Biochemist: The target is a Pseudomonadota protein classed with arsenate reductase and related proteins of the glutaredoxin family.

Target sequence: MIRQTLIAAALAAAGFAHAGDLKLSVYNADGNSFNVSSVLVTGDKDAVLIDTGFTRADAYRIAAKVLDSGKNLKTIYVSQADPDYYFGASVLKQIFPKAELVAAPEVLAHIKGNVKGKVAFWGPKMGANAPQANRCCRPR

Starting minibinder: MRPMTFKEAFEKLGESAEVKSIPGARFSKKDRELAKKSPESAYLDSGNERALIYRDEKGKLKIVIVDLSLEDD

The two are predicted to dock like this:
């Protein structure tokens, strides 16, 4: 079998010397996680993470991006009340315990109202990727 | 988990990002055009807020928030 690798050079011109600058880093999950996205916004010292993925594997990949940024994760923001945005939160909170887990008031109310049912439905289907540590998926 | 707005969350990034919040349902034409030209950008939607994040021509990260709850005609 003959293998040819085509390397398309993607050239980011002006900005090559911006290491350590403000950044957006985006994680895009695959179809097994409904193509959910997570956005890491970093400033000079601190970072805000928007959404945490569906599987534990998603969350670990997102955590790697936070670690590679070298910034202090201050906030984990869940933008939507669907499980593919918040199931990964327990992993991220375990890795970054000082980060504050937050949501808009109306989103938080929806999560509290339906999280038990979502875990009961999805958990058995996900195996090792199911949410654990109950804190992210248990209403207070 | 506790309640927080995008505005509150992004303001924690400090001086490195310019956070601007405006009432209404639409980003300005200028912000939309700059975001399209930006080497990196994101659009976020949560609750009554939408956020447009982009790197301006000076390399500064800008965060513009539209708050739908403040929209009065």
């Amino acid at each position: 079998m003959i293998r040819q690798t085509l390397i398309a050079a993607a050239l980011a011109a002006a900005g090559f010397a911006h290491a350590g600058d403000l950044k957006l880093s985006v994680y895009n999950a695959d179809g097994n996680s409904f193509n959910v996205s997570s956005v890491l916004v970093t400033g000079d010292k601190d970072a805000v993470l928007i959404d945490t993925g569906f599987t534990r594997a998603d969350a670990y990949r997102i955590a790697a991006k936070v670690l590679d940024s070298g910034k202090n994760l201050k906030t984990i923001y869940v933008s939507q009340a669907d499980p593919d945005y918040y199931f990964g939160a327990s992993v991220l909170k375990q890795i970054f315990p000082k980060a504050e887990l937050v949501a808009a008031p109306e989103v938080l109310a929806h999560i509290k109202g339906n999280v038990k049912g979502k875990v009961a439905f999805w958990g058995p289907k996900m195996g090792a990727n199911a949410p654990q540590a109950n804190r992210c998926c248990r209403p207070r | 988990m506790r309640p927080m707005t995008f505005k509150e969350a992004f303001e924690k990034l400090g001086e490195s990002a310019e956070v601007k919040s405006i009432p209404g349902a639409r980003f300005s034409k200028k912000d939309r055009e700059l975001a399209k030209k930006s080497p990196e950008s994101a659009y976020l939607d949560s609750g009554n807020e939408r956020a447009l994040i982009y790197r301006d021509e000076k390399g500064k990260l800008k965060i513009v928030i539209v708050d739908l709850s403040l929209e009065d005609d």

Structural biologist: The structures and binding effects are all computed, and would need confirming by experiment.

Biochemist: What does p.Thr5Ser do in the binder?

Structural biologist: It scores above the starting design and becomes the current lead. Either side chain at this loop position only grazes target Tyr77, so the contacts don't explain the gain.

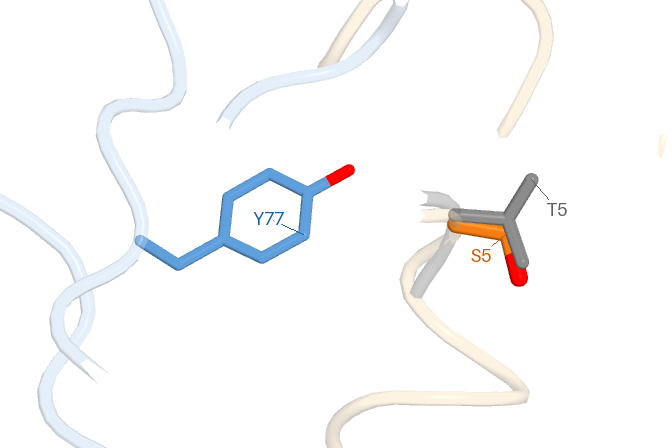
Binder p.Thr5Ser beside target Tyr77, with the old side chain gray, the new one orange and target residues blue. The close-ups each come from a single predicted structure, whose polar contacts are dashed; the text follows the consensus of the predictions, so the two can differ.

Biochemist: And p.Ala9Val, in the first helix?

Structural biologist: That is expected to reduce affinity, so Ala9 stays. Alanine rests against target Tyr77, while valine also reaches Val48 and Thr75. The binder's Met4 backbone loses its hydrogen bond to Tyr77, however, suggesting that the extra bulk disturbs the fit.

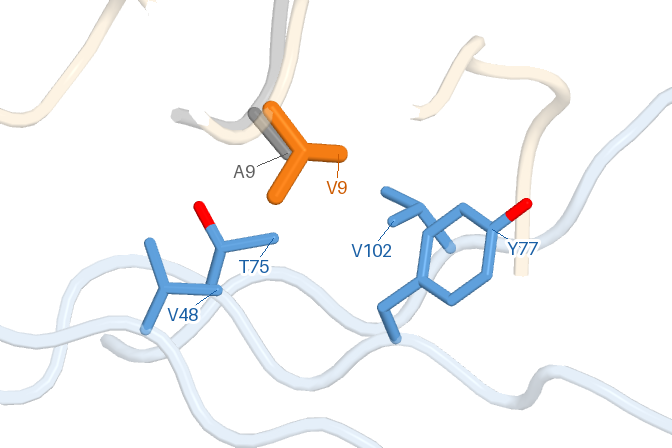
Binder p.Ala9Val with target Val48, Thr75, Tyr77 and Val102.

Biochemist: What about p.Phe6Met, p.Glu49Gly and p.Lys58Leu together?

Structural biologist: This mutant scores far below the current lead and cannot be placed reliably on the target. Beforehand, binder Phe6 lies against target Tyr77, Glu49 brushes it, and Lys58 has no steady partner. No single substitution can be blamed.

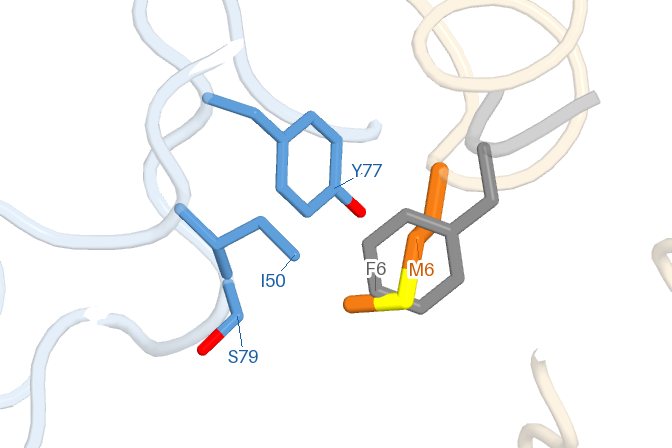
Binder p.Phe6Met with target Ile50, Tyr77 and Ser79.

Biochemist: How do p.Pro3Ala, p.Leu13Ala and p.Asp45Gln fare?

Structural biologist: They are predicted to destabilize the complex greatly. Binder Ala3 still meets target Pro105, but shortening the helical Leu13 gives up packing against target Leu22, Val41, Thr42, Ala47 and Val48. Binder position 45 also loses its backbone hydrogen bond to target Gln80. Uncovering that largely hydrophobic patch may contribute.

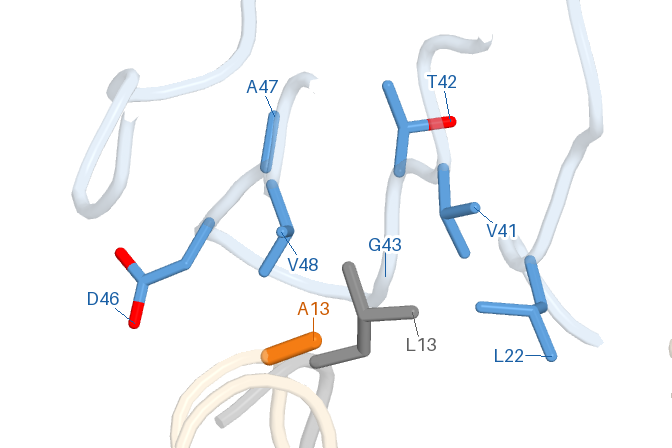
Binder p.Leu13Ala with target Leu22, Val41, Thr42, Ala47 and Val48.

Biochemist: And p.Leu13Ala with p.Glu15Phe and p.Asp45Asn?

Structural biologist: This combination is expected to enhance affinity and becomes the current lead. In the binder, the loop residue Glu15 has no lasting contact, whereas Phe15 covers target Leu22, Val41, Thr42, Gly43, Asp46 and Val48. Binder Asn45 keeps the backbone bond to target Gln80. The ring plausibly takes over the patch that Leu13 vacates, though its effect is not isolated.

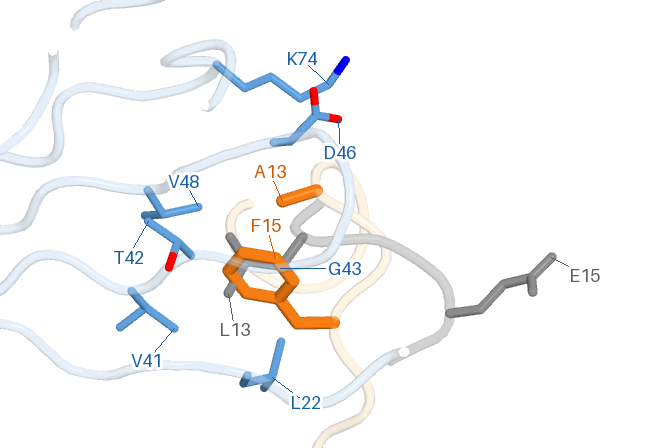
Binder p.Leu13Ala and p.Glu15Phe with target Leu22, Val41, Asp46, Val48 and Lys74.

Biochemist: What happens with p.Met4Trp, in the N-terminal loop?

Structural biologist: It scores below the current lead. Tryptophan keeps methionine's backbone bonds and contact with target Val102, adding Thr75 and Glu100. But binder Lys12 loses its salt bridge to Glu100, and binder Phe6 its backbone bond to target Tyr77, perhaps through crowding.

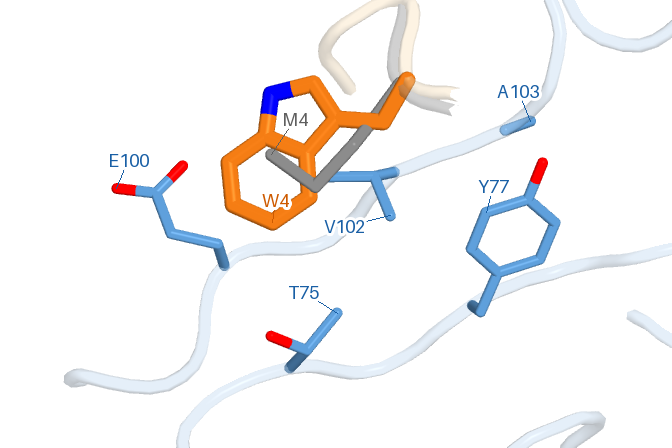
Binder p.Met4Trp with target Thr75, Tyr77, Glu100 and Val102.

Biochemist: And p.Phe10His, in the first helix?

Structural biologist: It is expected to reduce affinity sharply. Phenylalanine sits against target Val48 and Ile50, while histidine only skims Val41 and Val48, and nearby binder residues lose contacts with target Tyr77. A smaller, polar ring seems poorly suited to this greasy surface.

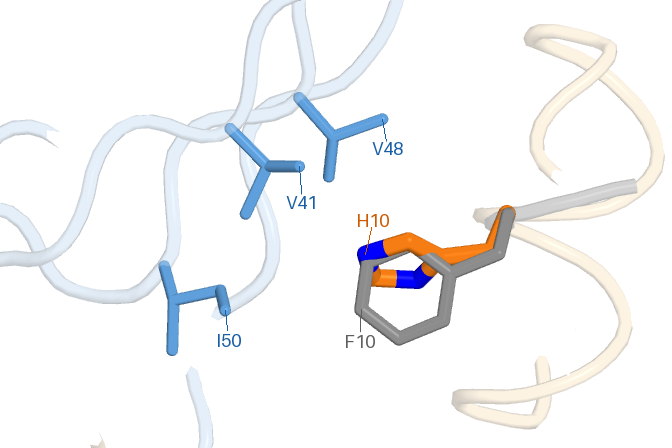
Binder p.Phe10His with target Val41, Val48 and Ile50.

Biochemist: What of p.Met4Tyr, p.Phe10Leu and p.Leu44Phe?

Structural biologist: They are predicted to destabilize the complex, and the binder shifts. Its Tyr4 lacks the backbone bond to target Tyr77, Leu10 keeps target Val48 but loses Ile50, and Phe44, in the second strand, trades target Val39 for Ser79. Shape probably matters as well as hydrophobicity.

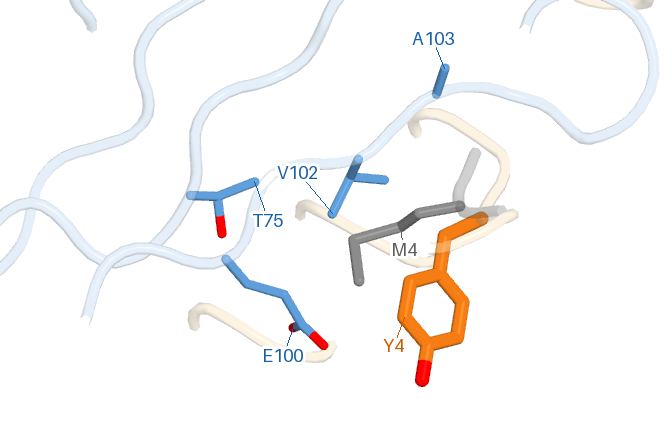
Binder p.Met4Tyr with target Thr75, Glu100, Val102 and Ala103.

Biochemist: How does p.Met4Val compare?

Structural biologist: It scores about level with the current lead, which keeps Met4. Valine preserves packing against target Val102 and backbone bonds to Tyr77 and Ala103, though not Ala104. The binder's Lys12 and Arg55 salt bridges disappear, so losing the Lys12 bridge is unlikely to explain the tryptophan result alone.

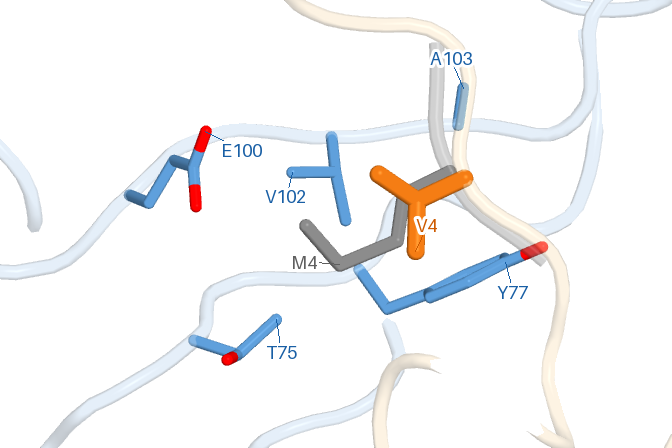
Binder p.Met4Val with target Tyr77, Glu100, Val102 and Ala103.

Biochemist: And p.Phe6Gly, p.Tyr43Phe and p.Gly59Ala?

Structural biologist: That mutant scores far below the current lead, with no dependable bound structure. Glycine removes a ring lying against target Ile50 and Tyr77 and may loosen the helix. Binder Tyr43 and Gly59 only graze target Ile2 and Asp21, respectively, but their substitutions could contribute.

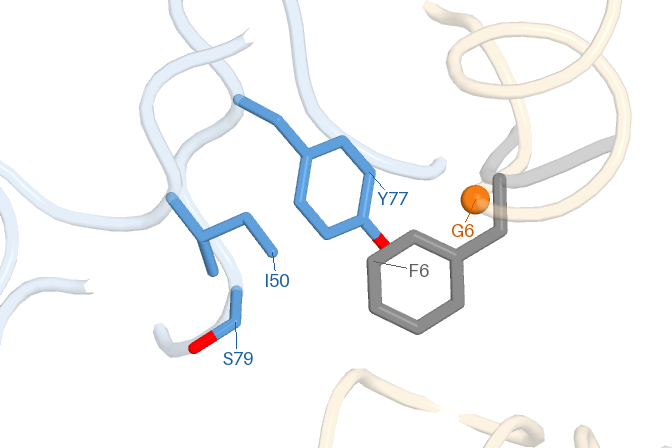
Binder p.Phe6Gly with target Ile50, Tyr77 and Ser79.

Biochemist: What follows from p.Phe10Met, p.Asn45Tyr and p.Leu61Lys?

Structural biologist: They are expected to reduce affinity substantially. Binder Met10 reaches target Val41 and Val48 but misses Ile50, while Tyr45 retains the backbone bond to target Gln80. In the binder's fourth strand, Lys61 loses leucine's packing against target Lys23 and Leu24 and its backbone bond to Asp21. Poorer hydrophobic coverage is a plausible cause.

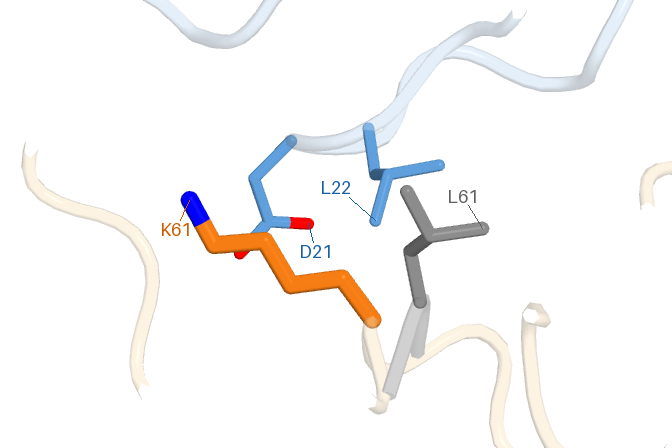
Binder p.Leu61Lys with target Asp21 and Leu22, the old binder overlaid on the new pose.

Biochemist: How about p.Met1Lys, p.Ala13Leu and p.Glu49Lys?

Structural biologist: They are predicted to destabilize the complex severely, leaving its arrangement uncertain. Binder Met1 normally nestles among target Val78, Leu101, Val102, Leu108 and Ile111, where a charge would probably be costly. Binder Ala13 and Glu49 touch the target only lightly, but the effects cannot be separated.

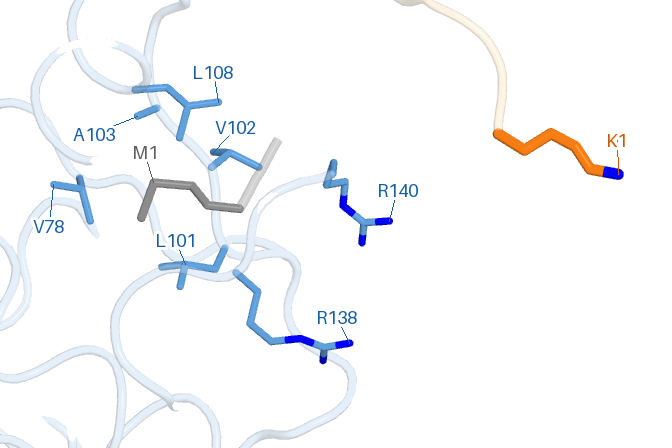
Binder p.Met1Lys overlaid on the earlier pose, with target Val78, Leu101, Val102 and Leu108.

Biochemist: And p.Ser5Leu, p.Phe6Leu and p.Pro39Lys?

Structural biologist: Predicted affinity is essentially unchanged, and the current lead stands. Binder Leu6 loses target Ile50 but keeps its packing and backbone bond with Tyr77. Binder Leu5 makes only glancing contacts, and Lys39 loses proline's faint touch on target Ala10. In this combination, position 6 apparently needs no aromatic ring.

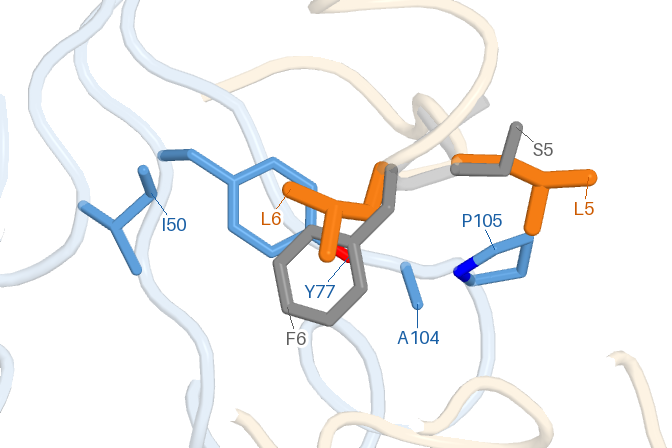
Binder p.Phe6Leu and p.Ser5Leu with target Ile50, Tyr77, Ala104 and Pro105, the old binder overlaid on the new pose.

Biochemist: What does p.Glu49Ala do in the third strand?

Structural biologist: It scores below the current lead. A light contact with target Tyr77 vanishes, binder Phe6 leaves target Ile50, and binder Asn45 loses its bond to target Gln80. The glutamate may support the interface indirectly.

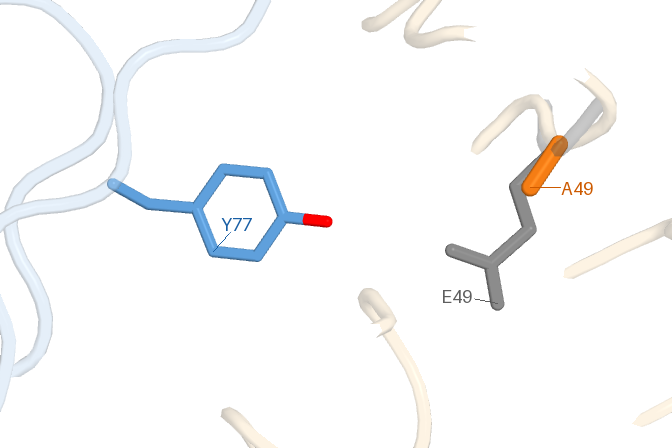
Binder p.Glu49Ala with target Tyr77.

Biochemist: And p.Ile53Lys, in the same strand?

Structural biologist: It is expected to reduce affinity drastically, and no trustworthy binding mode emerges. Isoleucine presses against target Leu24, so lysine probably puts a charge where nonpolar packing is needed.

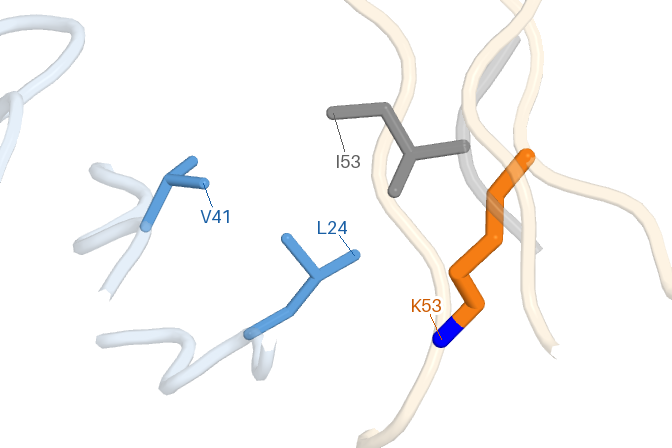
Binder p.Ile53Lys with target Leu24 and Val41.

Biochemist: What about p.Phe10Gln, p.Ala35Gly and p.Ile63Leu?

Structural biologist: The mutant scores far below the current lead, and its placement is unresolved. Polar glutamine replaces the ring against target Val48 and Ile50, echoing the histidine substitution. Glycine might also weaken the binder's second helix, and Leu63 might alter isoleucine's fit against target Leu22.

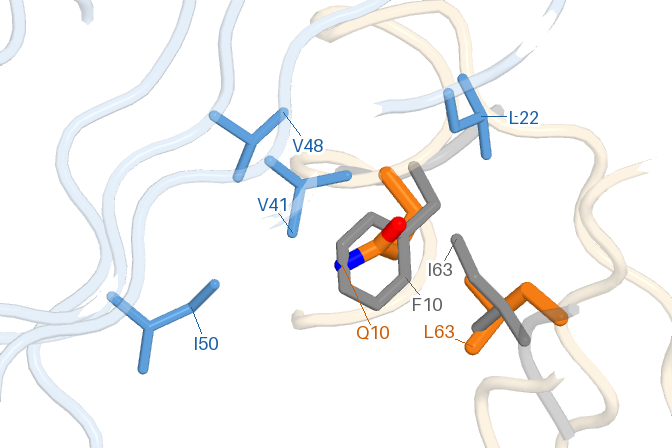
Binder p.Phe10Gln and p.Ile63Leu overlaid on the earlier pose, with target Leu22, Val41, Val48 and Ile50.

Biochemist: And p.Met1Trp, p.Phe10Gln and p.Tyr43Arg?

Structural biologist: These are predicted to destabilize the complex greatly, again without a reliable structure. The binder loses its Phe10 ring, tryptophan may overfill methionine's site by target Leu101 and Leu108, and arginine replaces a tyrosine that skims target Ile2. Their individual shares are unknown.

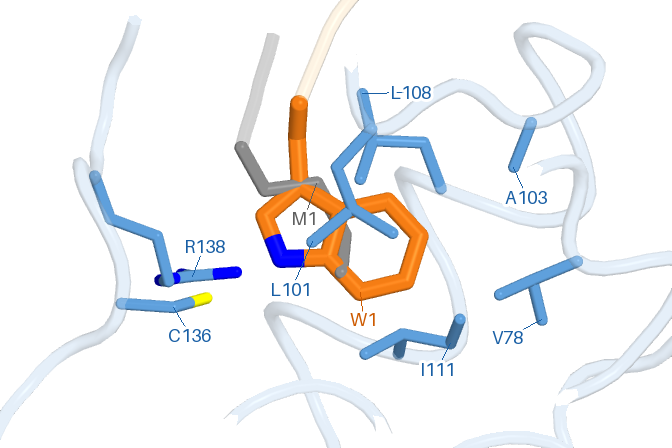
Binder p.Met1Trp with target Val78, Leu101, Leu108 and Ile111.

Biochemist: Which design comes out best overall?

Structural biologist: The one carrying p.Thr5Ser, p.Leu13Ala, p.Glu15Phe and p.Asp45Asn. It scores far above the start, with a confidently predicted interface.

Final sequence: MRPMSFKEAFEKAGFSAEVKSIPGARFSKKDRELAKKSPESAYLNSGNERALIYRDEKGKLKIVIVDLSLEDD

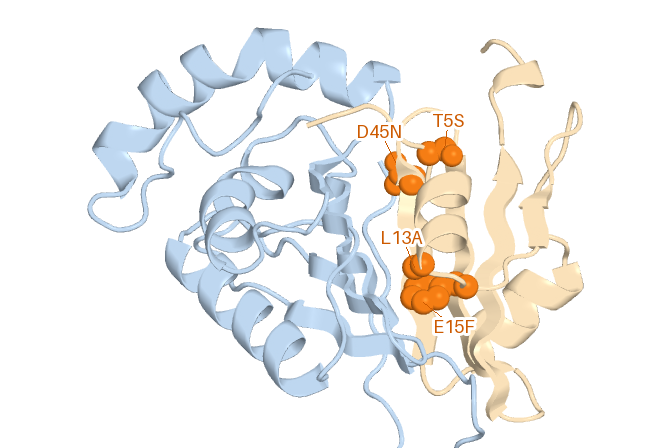
The final complex, with the target pale blue, the binder pale orange and the changed side chains as orange spheres.

Biochemist: So what does this target want from a binder?

Structural biologist: The predictions favor hydrophobic coverage of its strands and adjoining loops: binder Phe10 on target Val48 and Ile50, Leu44 on target Val39 and Ile50, and Ile53, Leu61 and Ile63 around target Leu22 and Leu24. The patch around target Val41 seems to need a large nonpolar group, supplied in the best design by binder Phe15 alongside a small Ala13.

They also favor binder Met1 in the hydrophobic site by target Leu108, with backbone bonds from binder Arg2 and Met4 to target Leu101, Ala103 and Ala104. Binder Asn45, Ser46 and Asn48 add hydrogen bonds to target Gln80, Ser79 and Glu106, respectively. Around target Tyr77, the binder does best with methionine or valine at 4, serine over threonine at 5, phenylalanine or possibly leucine at 6, alanine at 9 and glutamate at 49.

They argue against bulky rings at binder position 4, extra bulk at 9, polarity at 10 and charge at 53. Lysine at 1 or 61 and glycine or methionine at 6 are also suspect, though seen only alongside other substitutions.